The target is a DUF6378 domain-containing protein from Alphaproteobacteria, possibly a single domain of it: MKAADFLSQVALIVRERGEVYGDPRANLGDTAARWSATLGHKVTPAQVCLCMVDLKMSRLKASPRHLDSLQDICGYISLLAEIVTD

The starting binder is a nanobody: QVQLQESGGGLVQAGGSLRLSCAASGSVTSYNLMGWYRQAPGKQREFVAISIRSLTDYAGSVKGRFTISRDNAKNTVYLQMNSLEPEDTAVYYCNVQAGGYMYWGQGTQVTVSA

Folding the sequences together gives this model.
Amino acid sequence: MKAADFLSQVALIVRERGEVYGDPRANLGDTAARWSATLGHKVTPAQVCLCMVDLKMSRLKASPRHLDSLQDICGYISLLAEIVTD
Amino acid sequence: QVQLQESGGGLVQAGGSLRLSCAASGSVTSYNLMGWYRQAPGKQREFVAISIRSLTDYAGSVKGRFTISRDNAKNTVYLQMNSLEPEDTAVYYCNVQAGGYMYWGQGTQVTVSA
């Protein structure tokens, strides 16, 4: 799979997930609130994106060919880009 | 644990049409990416079309000529190929992404004569 085709595939996945799971920005906000309660200090939606990328990077270390992890990293980076360009 | 069987390839003259089918067995749902790739002699395998649920995308070279569709009840994906050109000659591979991996069929030959 060429890199450009992979990125196009990620764009399609992000659209599909929005249709199934609802607004990703709202889901990041809810996750940030839950993690804030768990950790006892404020966690932001941007920090959720970074931590999810870290989780998927750890998965790729063990399974470098795992497409879901590759797609998820790009998805979370894309959501982070949306947040920081508001 | 996913098996794919393509069918519908063959020889056709330029300007003609073919419909490819790919039946998937195993753990596949409408939430899995299913699609088509092709490989011409001496070239790398290239993307043709992809579908997830009702969403689709196409390579620029086939937009407007090829249509991907799904029958989720049969776990089958189709590629309707219209206005075929000799440059479309390739082995066409069905693909499913499931459980974090890509699964491939054996391929079906499409030959478009001038």
């Amino acid at each position: 799979m060429k890199a450009a085709d992979f990125l196009s595939q990620v764009a399609l996945i992000v659209r599909e997930r929005g249709e199934v799971y609802g607004d990703p920005r709202a889901n990041l906000g809810d996750t940030a609130a839950r993690w804030s309660a768990t950790l006892g200090h404020k966690v932001t939606p941007a920090q959720v994106c970074l931590c999810m990328v870290d989780l998927k990077m750890s998965r790729l270390k063990a399974s470098p060919r795992h497409l879901d992890s590759l797609q998820d990293i790009c998805g979370y980076i894309s959501l982070l880009a949306e947040i920081v360009t508001d | 644990q996913v098996q794919l069987q393509e069918s519908g390839g063959g020889l056709v003259q330029a300007g003609g049409s073919l419909r490819l089918s790919c039946a998937a067995s195993g753990s596949v749902t409408s939430y899995n990416l299913m699609g088509w790739y092709r490989q011409a002699p001496g070239k790398q395998r290239e993307f043709v079309a992809i579908s997830i649920r009702s969403l689709t995308d196409y390579a620029g070279s086939v937009k407007g000529r090829f249509t991907i569709s799904r029958d989720n009840a049969k776990n089958t994906v189709y590629l309707q190929m219209n206005s075929l050109e000799p440059e479309d000659t390739a082995v066409y591979y069905c693909n499913v992404q499931a459980g974090g991996y890509m699964y491939w069929g054996q391929g079906t030959q499409v030959t478009v004569s001038a």

Residues are numbered sequentially along each chain, not by an antibody scheme. Every structure and effect on binding here is computed rather than measured.

The nanobody lies along a helical stretch of the target. Its CDR1 residues Y31 and L33 meet target V20 and I13, and framework F47 meets D5. In CDR2, I50, I52 and L55 cover the target from Q9 to E19, while R53 forms a salt bridge with E16. In CDR3, Q97, G100 and M102 reach a neighboring patch that includes target M1, L67, D68 and Q71. This design is the first running best.

## Mutant 1

Does the I52L, G99N mutant bind less or more avidly than the running best? About equally avidly, by prediction, so neither substitution is kept.

Leucine, an isomer of isoleucine, preserves position 52's contacts with target L12 and E16 and adds I13. G99 grazes target H66 and D68, and N99 only H66. Binder G100 loses its backbone hydrogen bond to D68, which may offset any gain.

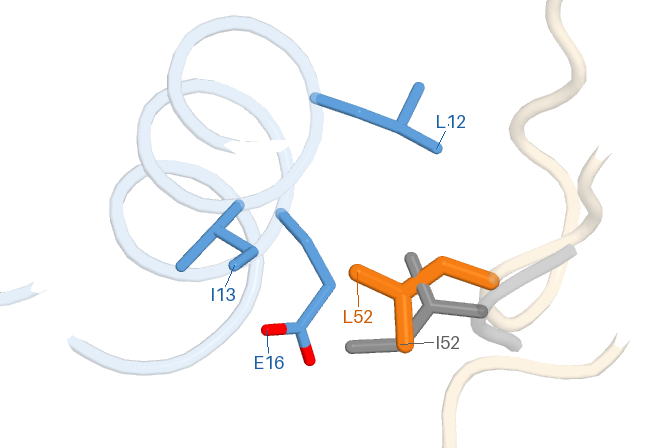
I52L beside target L12, I13 and E16, with the old side chain gray, the new one orange and target residues blue. These views use one predicted model apiece and draw its polar contacts as dashes; the discussion ignores those that don't recur across predictions.

## Mutant 2

Are L33Y, I50K and I52S bad news for binding? Yes, predicted binding suffers badly.

The original aliphatic side chains rest against target I13, Q9, L12 and E16. The mutant cannot be placed reliably, so its contacts are unknown, but bulk, charge and a small polar group together probably disrupt this snug patch.

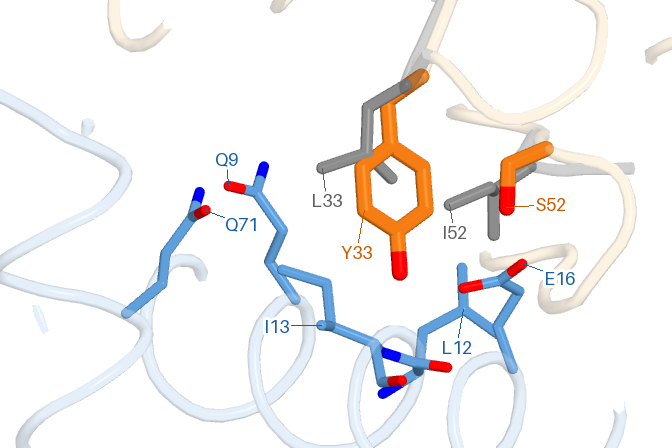
L33Y and I52S overlaid on the earlier pose, with target Q9, L12, I13, E16 and Q71.

## Mutant 3

True or false: the Y31E, L33M, I50Y mutant binds less tightly than the running best. True, and the predicted loss is large.

The side chains that meet target V20, I13 and Q9 all change, and no dependable pose emerges. Glutamate is a poor partner for valine, and tyrosine may crowd Q9, though neither can be blamed individually.

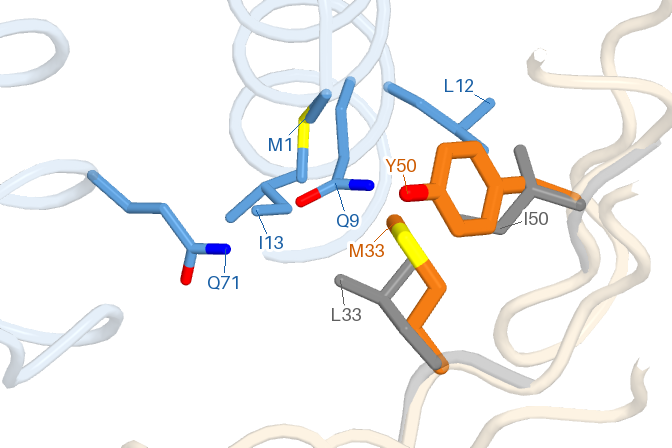
L33M and I50Y overlaid on the earlier pose, with target M1, Q9, L12, I13 and Q71.

## Mutant 4

Do Y31F, G99S and M102E damage the interface? Yes, binding is expected to suffer.

Phenylalanine retains the ring that meets target V20, and position 99 has little contact to lose. Putting a charge where M102 touches the nonpolar target residues M1 and L67 looks the likeliest problem, but the pose is too uncertain to confirm it.

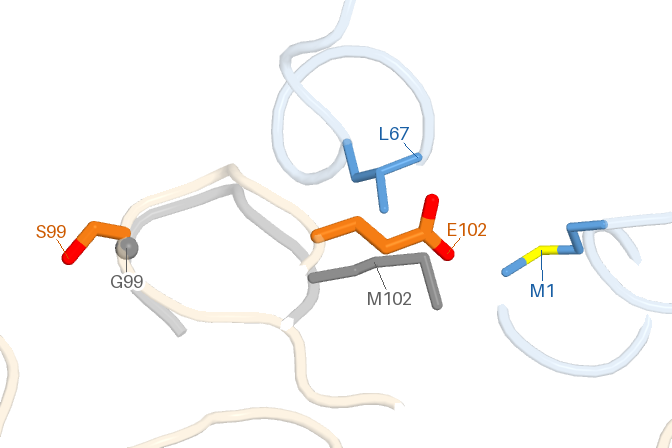
M102E and G99S with target M1 and L67.

## Mutant 5

With R53N, G100N and M102I, does the nanobody bind less or more avidly? Less avidly, in the model.

Asparagine cannot reproduce R53's salt bridge to target E16. A side chain at 100 may disturb the backbone hydrogen bonds to target L67 and D68, and isoleucine reshapes the contact with M1 and L67. Without a trustworthy pose, these remain inferences.

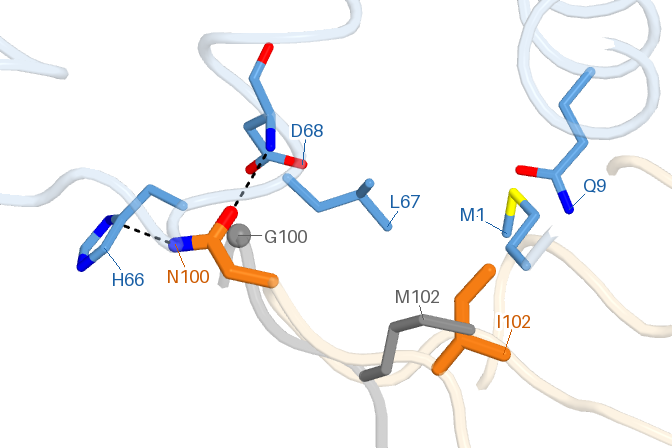
G100N and M102I with target M1, Q9, H66, L67 and D68.

## Mutant 6

Is the pairing of R53Q and M102S bad news? Yes, predicted binding drops sharply.

Glutamine removes the charge facing target E16, and serine removes most of the side chain that meets M1 and L67. The mutant finds no convincing placement, and the two effects cannot be separated.

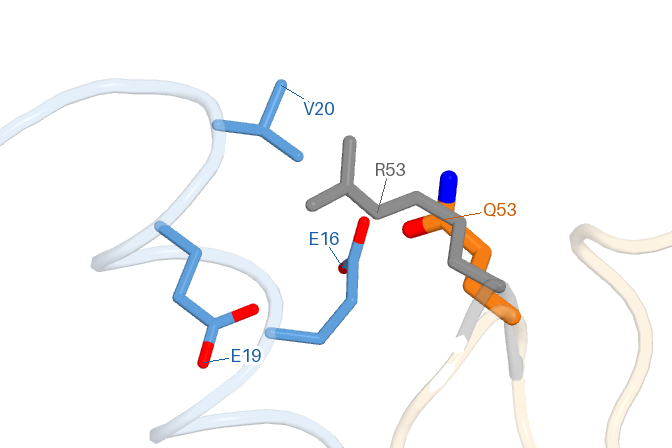
R53Q with target E16, E19 and V20.

## Mutant 7

True or false: R53Y with D57T loosens binding. True, the modelled binding is weaker.

Binder D57 only brushes target S8 and L12, whereas R53 lies against V20 and pairs with E16. That makes the rigid, uncharged tyrosine the stronger suspect, although the new contacts are unresolved.

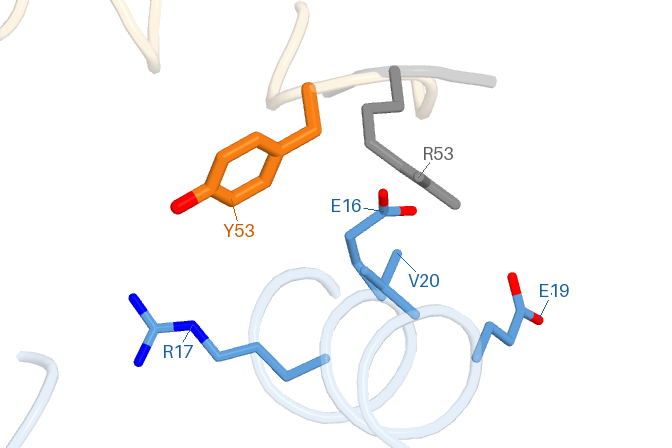
R53Y with target E16, R17, E19 and V20.

## Mutant 8

Would Y31D and Q97Y harm the interface? Yes, severely, according to the prediction.

Binder Q97 hydrogen-bonds to target Q9 and Q71 and leans on L67, an arrangement a large ring may not fit. Aspartate also replaces the aromatic contact with target V20. No reliable pose shows which matters more.

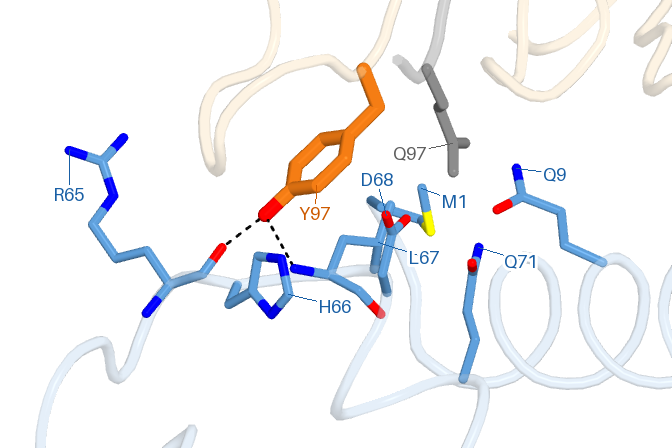
Q97Y with target M1, Q9, R65, H66, L67, D68 and Q71.

## Mutant 9

Is binding less or more avid with Y31H, T56I and M102Y? It is predicted to be less avid.

Binder T56 scarcely reaches target L12. The other substitutions put a smaller, more polar ring where Y31 meets V20 and a bulky one where M102 meets M1 and L67. Either could hurt, but the placement is too doubtful to tell.

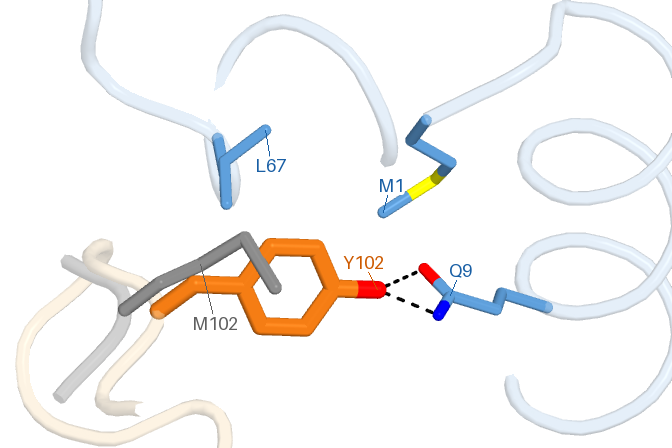
M102Y with target M1, Q9 and L67.

## Mutant 10

Do L55Y, Q97H and G99Y spell trouble for binding? Yes, the computed loss is large.

Rings replace the leucine lying across target L12, R15, E16 and E19, the glutamine bonded to Q9 and Q71, and the glycine near H66. Crowding is plausible, though there is no credible pose to inspect.

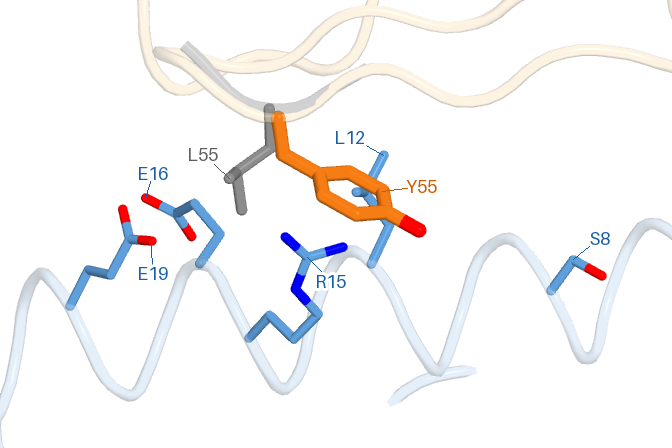
L55Y overlaid on the earlier pose, with target S8, L12, R15, E16 and E19.

## Mutant 11

True or false: the L33I, Q97N mutant binds less tightly. True, as modelled.

Both substitutions are conservative, yet the pose becomes uncertain. Isoleucine branches closer to the backbone than the leucine touching target I13, and the shorter asparagine may fall short of target Q9 and Q71. Shape and reach may matter as much as chemical class.

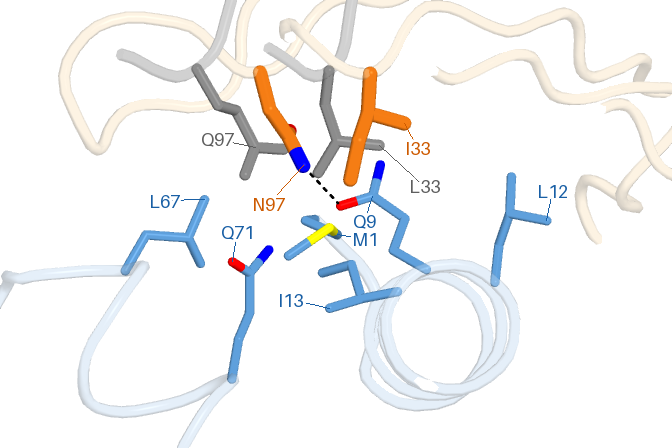
Q97N and L33I with target M1, Q9, L12, I13, L67 and Q71.

## Mutant 12

Do I52L, S54R and M102G damage the interface? No, they are predicted to benefit binding, and this mutant becomes the running best.

L52 again adds target I13. R54 has no stable partner, where serine grazed E19, and G102 gives up M1 and only skims L67. Elsewhere, binder Y37, Q44 and I50 gain contacts with target D5, K2 and L12. Binder Y31 leaves V20, and the Q97–Q9 and G100–D68 hydrogen bonds disappear.

Removing the methionine may let the nanobody settle differently, with its framework closer to the target, but no substitution is isolated.

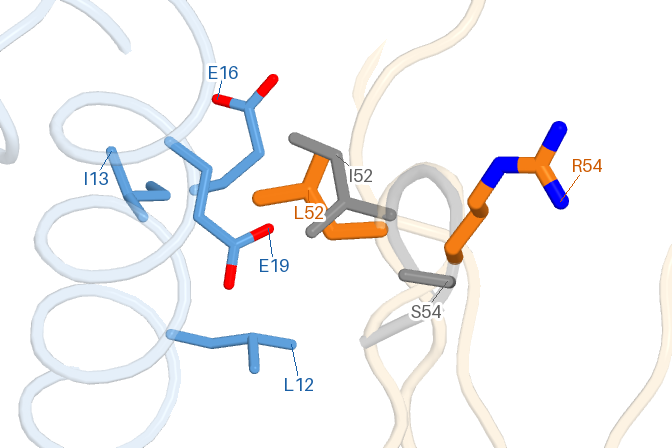
I52L and S54R with target L12, I13, E16 and E19.

## Mutant 13

Does L55N alone make binding less or more avid? Less avid, by prediction, so it is not kept.

Asparagine still touches target L12 and R15 and turns leucine's contacts with E16 and E19 into hydrogen bonds. Binder Y37 gains a hydrogen bond to Q9 but leaves D5, while binder L33 and W104 lose I13 and M1. In this background, the polar gains apparently fail to repay the lost packing.

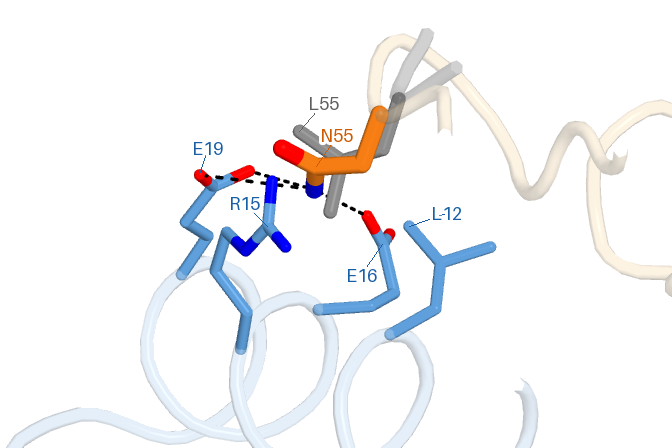
L55N with target L12, R15, E16 and E19.

## Mutant 14

Is R53H bad news for binding? Yes, predicted binding falls steeply.

This single substitution shows that position 53 matters. Histidine is shorter and mostly uncharged, so it probably cannot match arginine's reach to target E16 and V20. The model offers no secure pose.

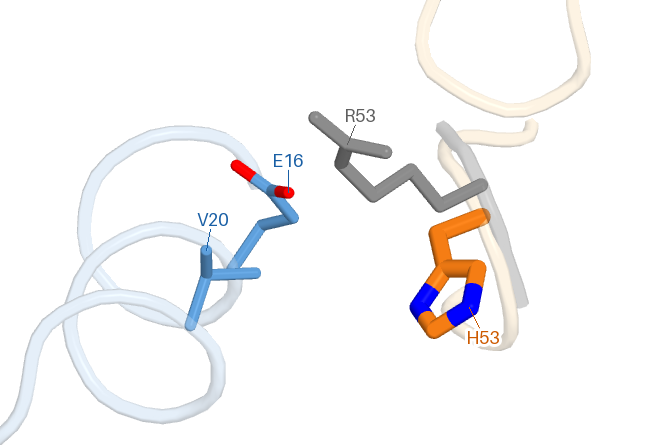
R53H with target E16 and V20.

## Mutant 15

True or false: the N32R mutant binds less tightly than the running best. False; it is predicted to bind more tightly and becomes the running best.

Binder N32 has no lasting contact, whereas arginine reaches target D68 and forms a salt bridge. It also approaches the positively charged target R17, but the attraction seems to outweigh that repulsion.

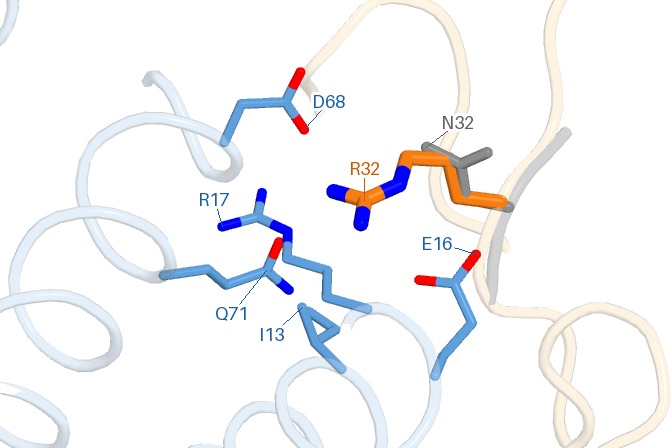
N32R with target I13, E16, R17, D68 and Q71.

## Mutant 16

Would L55N with G99N damage the interface? No, binding is expected to improve, and both are carried forward.

N55 trades leucine's packing for hydrogen bonds to target E16 and E19, including a backbone bond with E16. N99 grazes target H66, where glycine had no steady partner. Binder R32 engages D68 more closely and adds a salt bridge to D72, while I50 loses L12 and R53 loses its packing and salt bridge with E16.

Each substitution has appeared before without helping. The presence of R32, or the pairing itself, may make the difference.

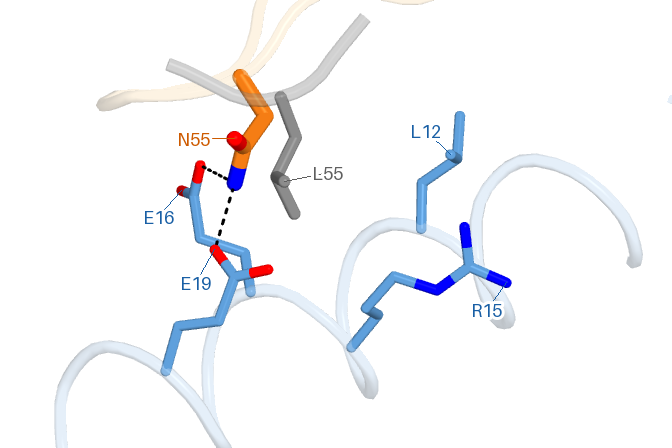
L55N with target L12, R15, E16 and E19.

## What this target wants

The overall best carries N32R, I52L, S54R, L55N, G99N and M102G: QVQLQESGGGLVQAGGSLRLSCAASGSVTSYRLMGWYRQAPGKQREFVAISLRRNTDYAGSVKGRFTISRDNAKNTVYLQMNSLEPEDTAVYYCNVQANGYGYWGQGTQVTVSA

It is predicted to bind far better than the start, with moderate confidence in the modelled interface.

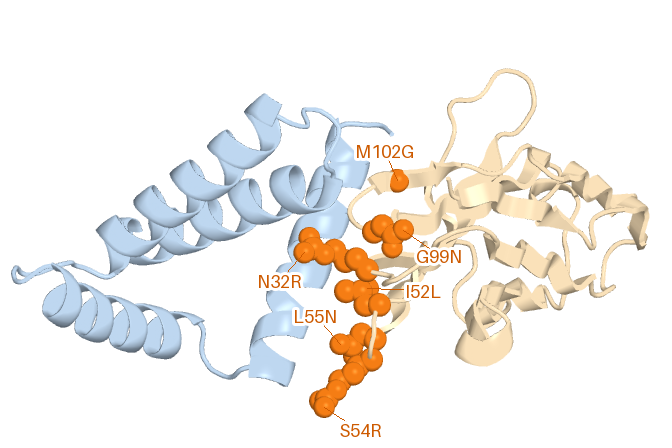
The final complex, with the target pale blue, the binder pale orange and side chains that differ from the start as orange spheres.

The predictions favor arginine at binder position 32, reaching target D68 and D72, and aliphatic side chains at 33, 50 and 52 against target Q9, L12 and I13. They favor keeping R53, which ends up hydrogen-bonded to target E16 and Y21, so its value may go beyond a salt bridge. R54 lies against target V20, and N55 suits the acidic E16 and E19, though it helps only in combination.

In CDR3, they favor Q97 for hydrogen bonds to target D68 and Q71, and G100 for backbone pairing with L67 and D68. Glycine at 102 is accommodated, with framework Y37, Q44 and W104 meeting target D5, K2 and M1.

The predictions argue against replacing R53 and, more tentatively because those substitutions come in groups, against bulky or charged residues at 33 and 50, acids at 31, and rings or a shorter side chain at 97.